Binding the DUF2795 domain-containing protein with a minibinder

A proline set in a helix is the landmark of this site on the DUF2795 domain-containing protein from Nostocaceae. Its ring and the nearby valine and methionine side chains offer a nonpolar surface to a 65-residue minibinder.

Target sequence: MSTKSQAGREHQRGPDKGEAYGVAAVTQALAGIDFPASKKEILQQAKGHEEIHWTKDKTIDLRSLLDQTGQDRFESMPELVEAISQRSREEELS

Starting binder: PPGRRAYLRFMRDLYRMARRKGLSPRMIRRARRALRELERASDEEFARLAEKYEPLALRALPAMR

Here is the predicted structure of the unmutated complex.
Amino acid sequence: MSTKSQAGREHQRGPDKGEAYGVAAVTQALAGIDFPASKKEILQQAKGHEEIHWTKDKTIDLRSLLDQTGQDRFESMPELVEAISQRSREEELS
Amino acid sequence: PPGRRAYLRFMRDLYRMARRKGLSPRMIRRARRALRELERASDEEFARLAEKYEPLALRALPAMR
Repeated sequence: MSTKSQAGREHQRGPDKGEAYGVAAVTQALAGIDFPASKKEILQQAKGHEEIHWTKDKTIDLRSLLDQTGQDRFESMPELVEAISQRSREEELS
Repeated sequence: PPGRRAYLRFMRDLYRMARRKGLSPRMIRRARRALRELERASDEEFARLAEKYEPLALRALPAMR
């Protein structure tokens, strides 16, 4: 009566306690960043976490977003979040 | 919860921007109240409150550019 006996940790999963989405995903990826911040500083802070889960159906690549906006300097987290939000809205209208 | 401190920083920055842009006193009072709720919340309530307030914060962002 034993249905589980396999050892080994072959599963690679993201966080189990609710994946962060939207603003929370951004603030986690950039935890500790100081503003104002340049594109390079943002990408360095997000190293290893450049894929942002914006919604359950949409992941945004932070580098691609920063390249597409043409904005190199952000004064605050809300300004960066708005750039992400605006890009997401524009894609839905296409 | 992970990222609570950074999320609170986002909300505080948004509140400061709302004041600097001169949004209505009613909107500023609502923003301050939401921030205080998030600051006081238990970890369980924080996640629920953040989900509650995030759509409103995102809708307000374009007005603060």

Every structure and outcome here comes from computer modelling, with nothing measured at the bench. The starting binder, which faces the target with its first and third helices, serves as the current lead until a mutant outperforms it.

1. What happens when the binder has isoleucine in place of Phe10, methionine in place of Glu54 and arginine in place of Leu58? Prediction: The mutant underperforms the current lead by far in silico, with no reliable placement on the target. In the lead, Phe10 rests on target Val23, Met77, Pro78 and Val81, Glu54 hydrogen-bonds to the backbone of target Val23, and Leu58 meets target Val23 and Trp54. Losing the ring or introducing charge could each disturb this patch.

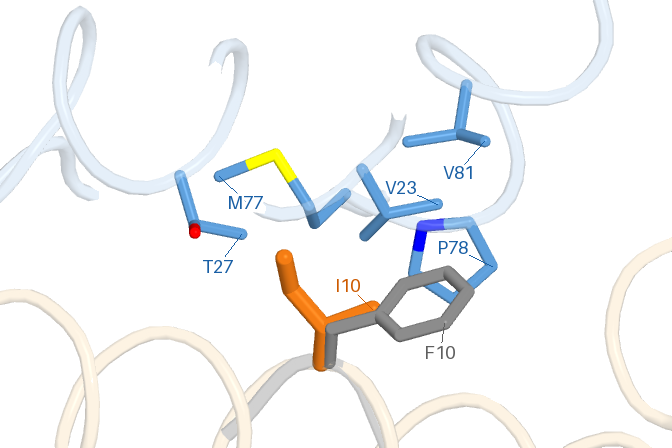
Isoleucine (orange) in place of Phe10 (gray), overlaid on the lead's pose, with target Val23, Met77, Pro78 and Val81 in blue. Each close-up shows one of several predicted models, with close polar atoms joined by dashes; the discussion ignores those that don't recur across predictions.

2. How does the binder fare with arginine in place of Tyr7, glutamine in place of Leu61 and glutamate in place of Arg65? Prediction: It underperforms heavily in silico, and its position becomes uncertain. Tyr7 ordinarily covers target Val23 and Ala24, while Leu61 lies against target Pro78, Val81 and Glu82. Polar replacements may suit these surfaces poorly, and Glu65 could repel target Glu82, which Arg65 touches.

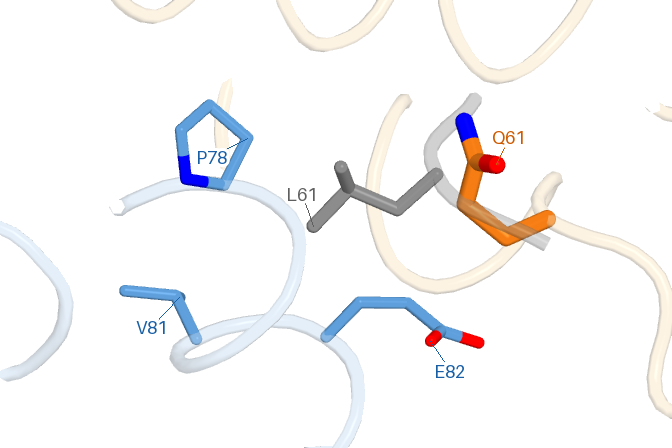
Glutamine in place of Leu61, beside target Pro78, Val81 and Glu82.

3. What follows from tryptophan in place of Phe10, lysine in place of Leu61 and asparagine in place of Arg65? Prediction: In silico, this mutant greatly underperforms the current lead. No dependable complex emerges, so any reason is tentative. Tryptophan may crowd the space phenylalanine fills, and lysine would bring charge toward target Pro78 and Val81.

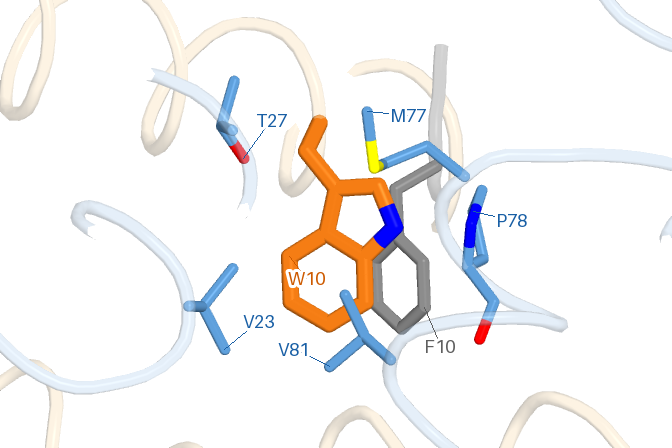
Tryptophan in place of Phe10, among target Val23, Met77, Pro78 and Val81.

4. What is the effect of phenylalanine in place of each of Asp13, Glu54 and Leu61? Prediction: The mutant underperforms by a wide margin in silico and cannot be placed with confidence. Asp13 and Leu61 both touch target Pro78 in the lead, where rigid rings might fit badly. Phenylalanine also lacks the polar side chain needed to hydrogen-bond with the backbone of target Val23.

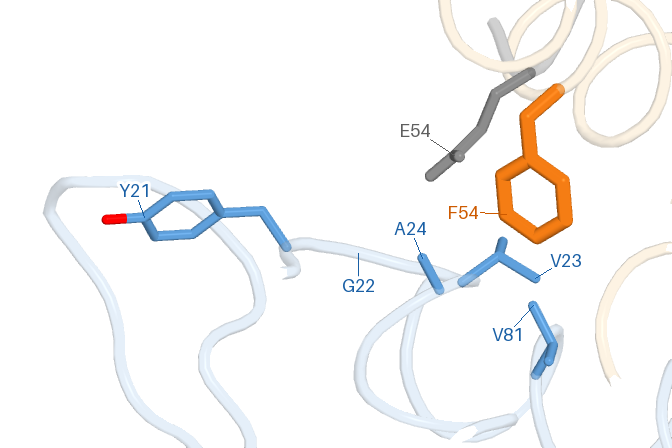
Phenylalanine in place of Glu54, overlaid on the lead's pose near target Tyr21, Gly22, Val23 and Ala24.

5. How do leucine in place of Phe10 and tryptophan in place of Leu58 compare with the current lead? Prediction: The pair underperforms severely in silico, leaving no trustworthy pose. Both original residues contact target Val23, and both replacements remain hydrophobic. Size and shape therefore seem to matter at one or both positions.

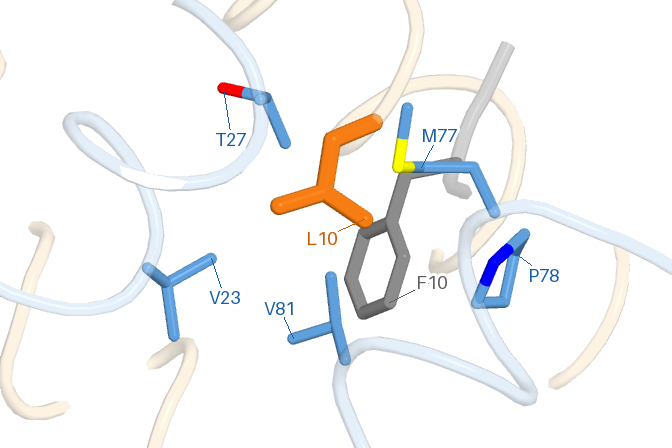
Leucine in place of Phe10, with target Val23, Met77, Pro78 and Val81.

6. What does valine in place of Ala6 do? Prediction: It outperforms the current lead in silico. Alanine reaches only target Thr27, whereas branched valine also meets Ala31, Ile33 and Met77. Next door, binder Arg5 gains a hydrogen bond to the backbone of target Ile33 and a salt bridge with target Asp34. This broader footprint probably explains the gain, and Val6 is carried forward.

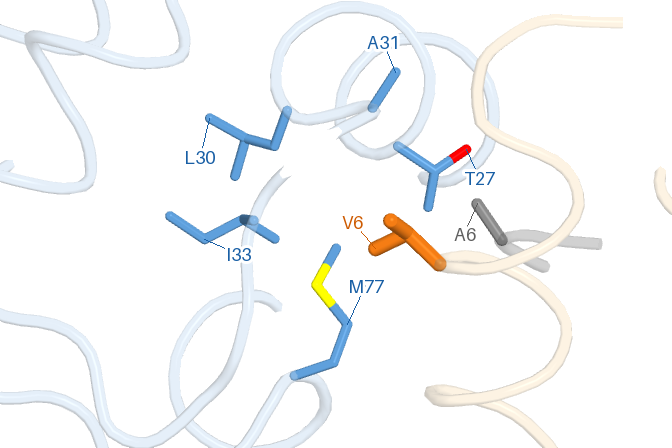
Valine in place of Ala6, near target Thr27, Ala31, Ile33 and Met77.

7. What comes of phenylalanine in place of Tyr7, methionine in place of Phe10 and glutamine in place of Glu54? Prediction: This combination underperforms in silico. Phe7 keeps tyrosine's contacts with target Val23, Ala24 and Thr27, and Gln54 extends backbone hydrogen bonding from target Val23 to Tyr21 and Ala24. Met10, however, loses target Val81. Poorer packing there may outweigh the new bonds, although no mutation is isolated.

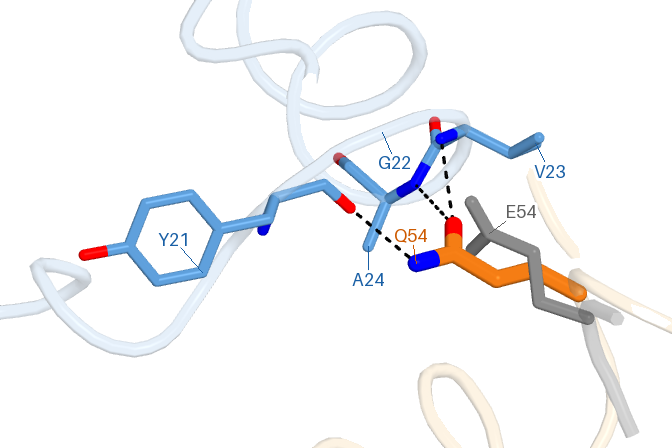
Glutamine in place of Glu54, beside target Tyr21, Gly22, Val23 and Ala24.

8. How does the binder respond to tyrosine in place of Val6, methionine in place of Phe10 and tyrosine in place of Leu61? Prediction: It underperforms drastically in silico, with no convincing arrangement on the target. Val6 and Leu61 both lie directly against the target in the lead, so bulky tyrosines may be hard to accommodate. Losing the Phe10 ring could add to the cost.

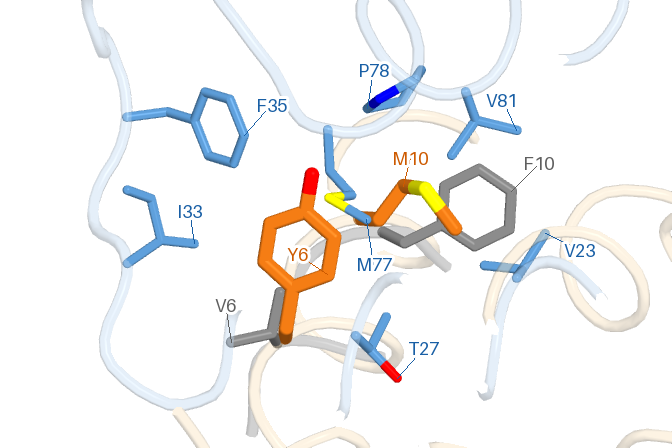
Tyrosine in place of Val6 and methionine in place of Phe10, overlaid on the lead's pose near target Thr27, Ile33, Met77 and Pro78.

9. What happens with histidine in place of Arg5 and isoleucine in place of Tyr7? Prediction: The mutant strongly underperforms the current lead in silico. His5 loses arginine's bonds to target Ile33 and Asp34, and Ile7 retains only target Ala24. The binder shifts, drawing Val6 away from target Ala31, Ile33 and Met77. Binder Pro62 now touches target Glu82 and Arg65 forms a salt bridge with target Glu79, apparently without compensating.

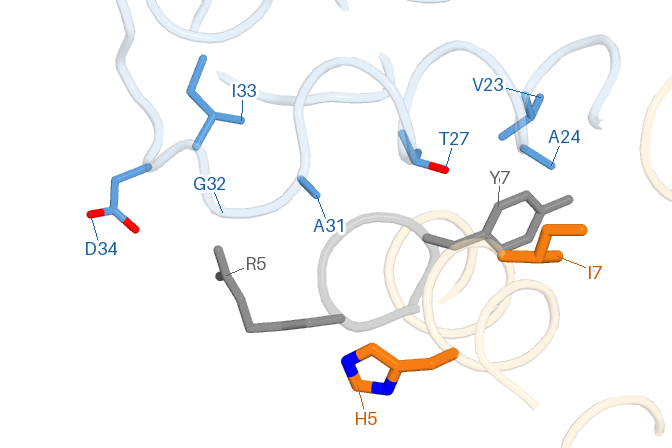
Isoleucine in place of Tyr7 and histidine in place of Arg5, with target Val23, Ala24, Ile33 and Asp34.

10. What is the effect of serine in place of Phe10? Prediction: In silico it underperforms by far, and the binder has no reliable pose. A small polar side chain presumably cannot span target Val23, Met77, Pro78 and Val81 as the ring does. Because this mutation stands alone, it points directly to the importance of Phe10.

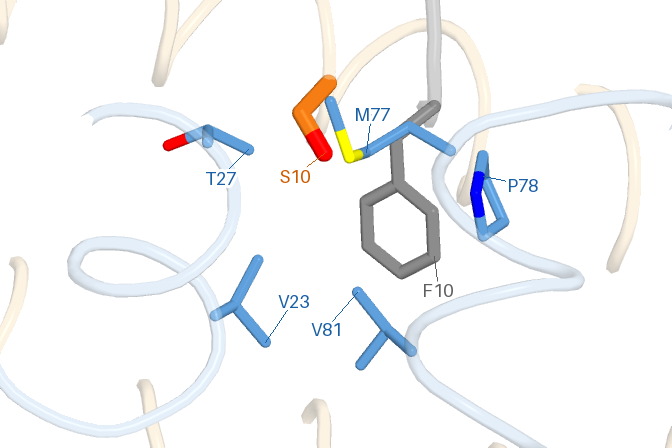
Serine in place of Phe10, facing target Val23, Met77, Pro78 and Val81.

11. How does alanine in place of Arg9 fare? Prediction: The mutant roughly matches the current lead in silico. Arginine only grazes target Phe35, and alanine makes no lasting contact, so the long charged side chain seems to contribute little. The lead keeps Arg9.

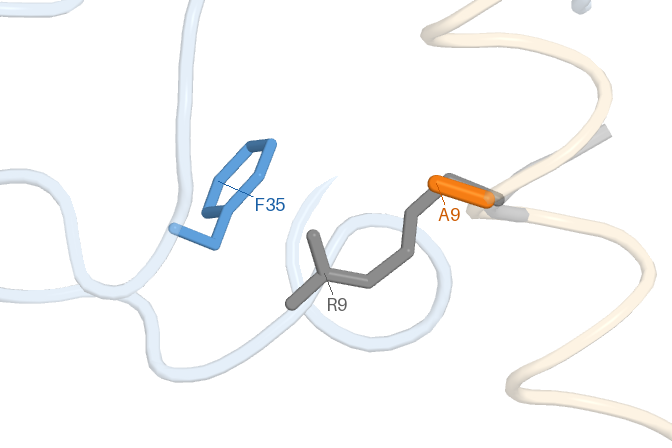
Alanine in place of Arg9, near target Phe35.

12. What follows from lysine in place of Arg9 and valine in place of Ala50? Prediction: Together they outperform the current lead in silico. Lys9 gives up the faint contact with target Phe35, while Val50 brushes target Ala24, which alanine does not steadily reach. Such small differences do not clearly explain the gain, and neither mutation can take sole credit. Both are carried forward.

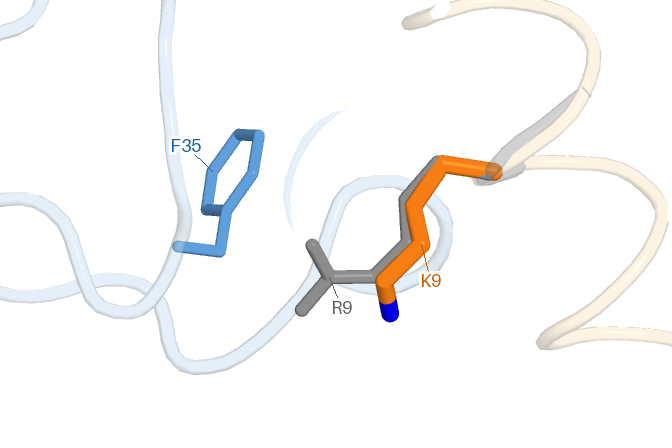
Lysine in place of Arg9, near target Phe35.

13. What comes of alanine in place of Val6 and glutamate in place of Asp43? Prediction: This mutant underperforms sharply in silico. Ala6 keeps target Thr27 but loses Ala31, Ile33 and Met77, and binder Arg5 releases target Ile33 and Asp34, although binder Pro62 gains target Glu82. Position 43 has no stable target contact in either form, making the smaller residue at position 6 the likelier cause in this setting.

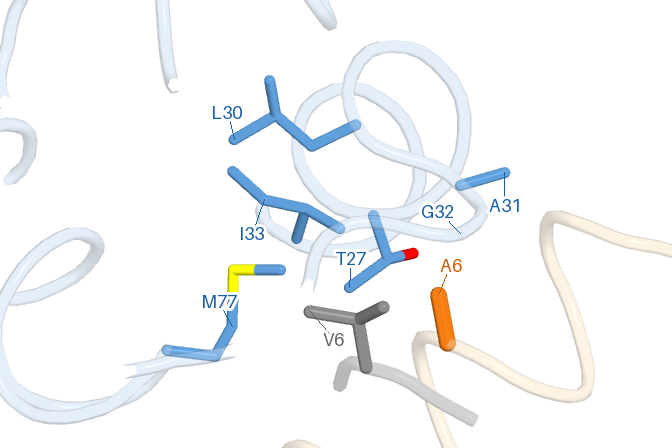
Alanine in place of Val6, with target Thr27, Ala31, Ile33 and Met77.

14. What does valine in place of Ala57 do? Prediction: It underperforms the current lead in silico. Alanine has no consistent target contact, and valine only skims target Val23. Meanwhile, binder Arg5 loses its bonds to target Ile33 and Asp34, and Val6 also parts from Ile33. Extra bulk on the third helix may conflict with how the first helix sits in this lead.

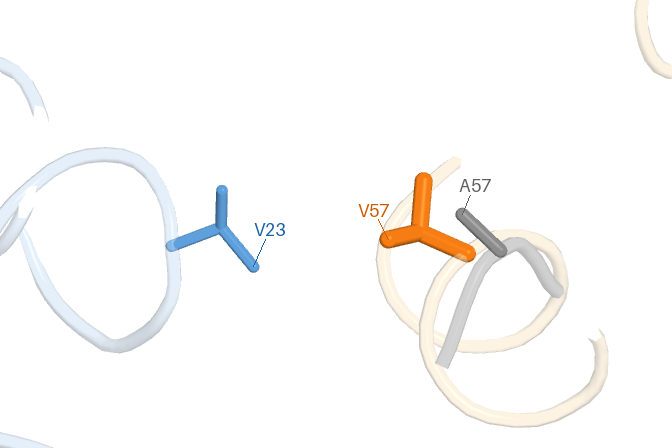
Valine in place of Ala57, beside target Val23.

15. How does the binder fare with alanine in place of Val6, glutamate in place of Asp43 and valine in place of Ala57? Prediction: The combination outperforms the current lead in silico, although its parts underperform in mutants 13 and 14. The binder settles into a different pose, with Ala6 on target Thr27 and Ala31, Val57 skimming target Val23, and Glu43 still free of lasting contact. Arg5 loses its bonds and Tyr7 leaves target Thr27. In exchange, Phe10 gains Thr27, binder Met64 reaches target Pro78, and Arg65 hydrogen-bonds to target Gln86. A smaller residue on one helix plausibly complements a larger one on the other. All three mutations are kept.

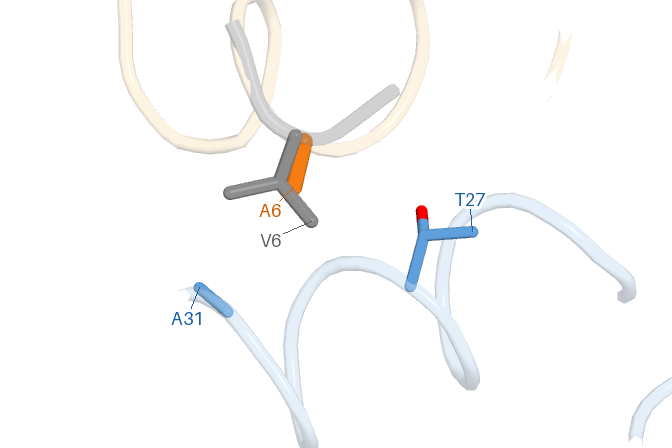
Alanine in place of Val6, with the previous binder overlaid on the new pose near target Thr27 and Ala31.

16. What happens with tryptophan in place of Asp13 and threonine in place of Arg65? Prediction: In silico, the mutant greatly underperforms the current lead. Trp13 keeps target Pro78 and adds Ser76. Thr65 touches target Pro78, Glu79 and Glu82, but lacks arginine's salt bridge to Glu82 and hydrogen bond to Gln86. The binder moves, and its Met17 and Met64 leave Pro78. These losses probably outweigh the added packing.

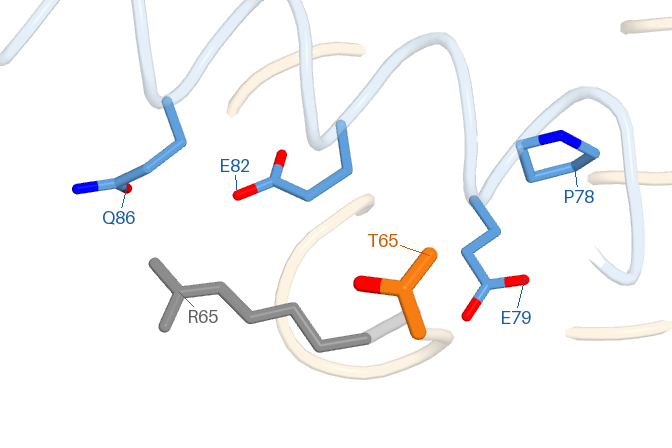
Threonine in place of Arg65, with target Pro78, Glu79, Glu82 and Gln86.

The best design overall is mutant 15, which far outperforms the starting binder in silico and has a confidently predicted interface. It differs from the start by Lys9, Glu43, Val50 and Val57.

Final binder: PPGRRAYLKFMRDLYRMARRKGLSPRMIRRARRALRELERASEEEFARLVEKYEPLVLRALPAMR

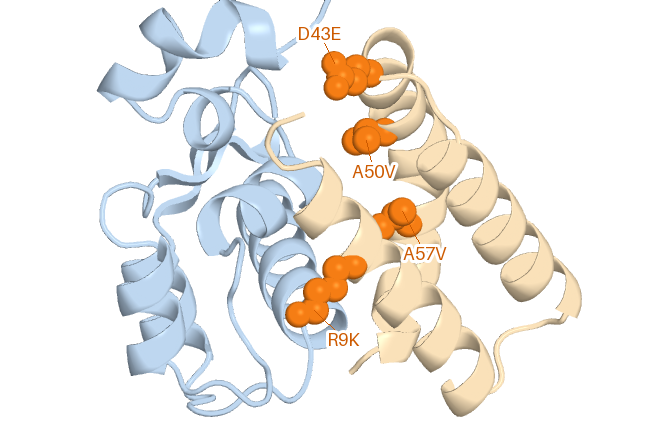
The whole final complex, with the target pale blue, the binder pale orange and side chains that differ from the start as orange spheres.

The predictions favor a binder that covers target Val23, Met77, Pro78 and Val81 with well-fitted nonpolar side chains. Binder Phe10 is central: serine alone is very costly, and every mutant carrying another replacement there also underperforms. Around it, Asp13, Leu14, Met17, Leu61 and Met64 surround target Pro78, Tyr7 covers target Val23 and Ala24, and Leu58 meets target Trp54. At the edges, the favored design has a hydrogen-bonding side chain at position 54 for the backbone of target Val23, and arginine at position 65 for target Glu82 and Gln86.

Binder positions 6 and 57 are best chosen together. Val6 is favored alongside Ala57, but Ala6 with Val57, tested in the presence of Glu43, does better still. The predictions discourage charged or bulky aromatic replacements for Leu58 and Leu61, though that evidence comes only from combined mutations.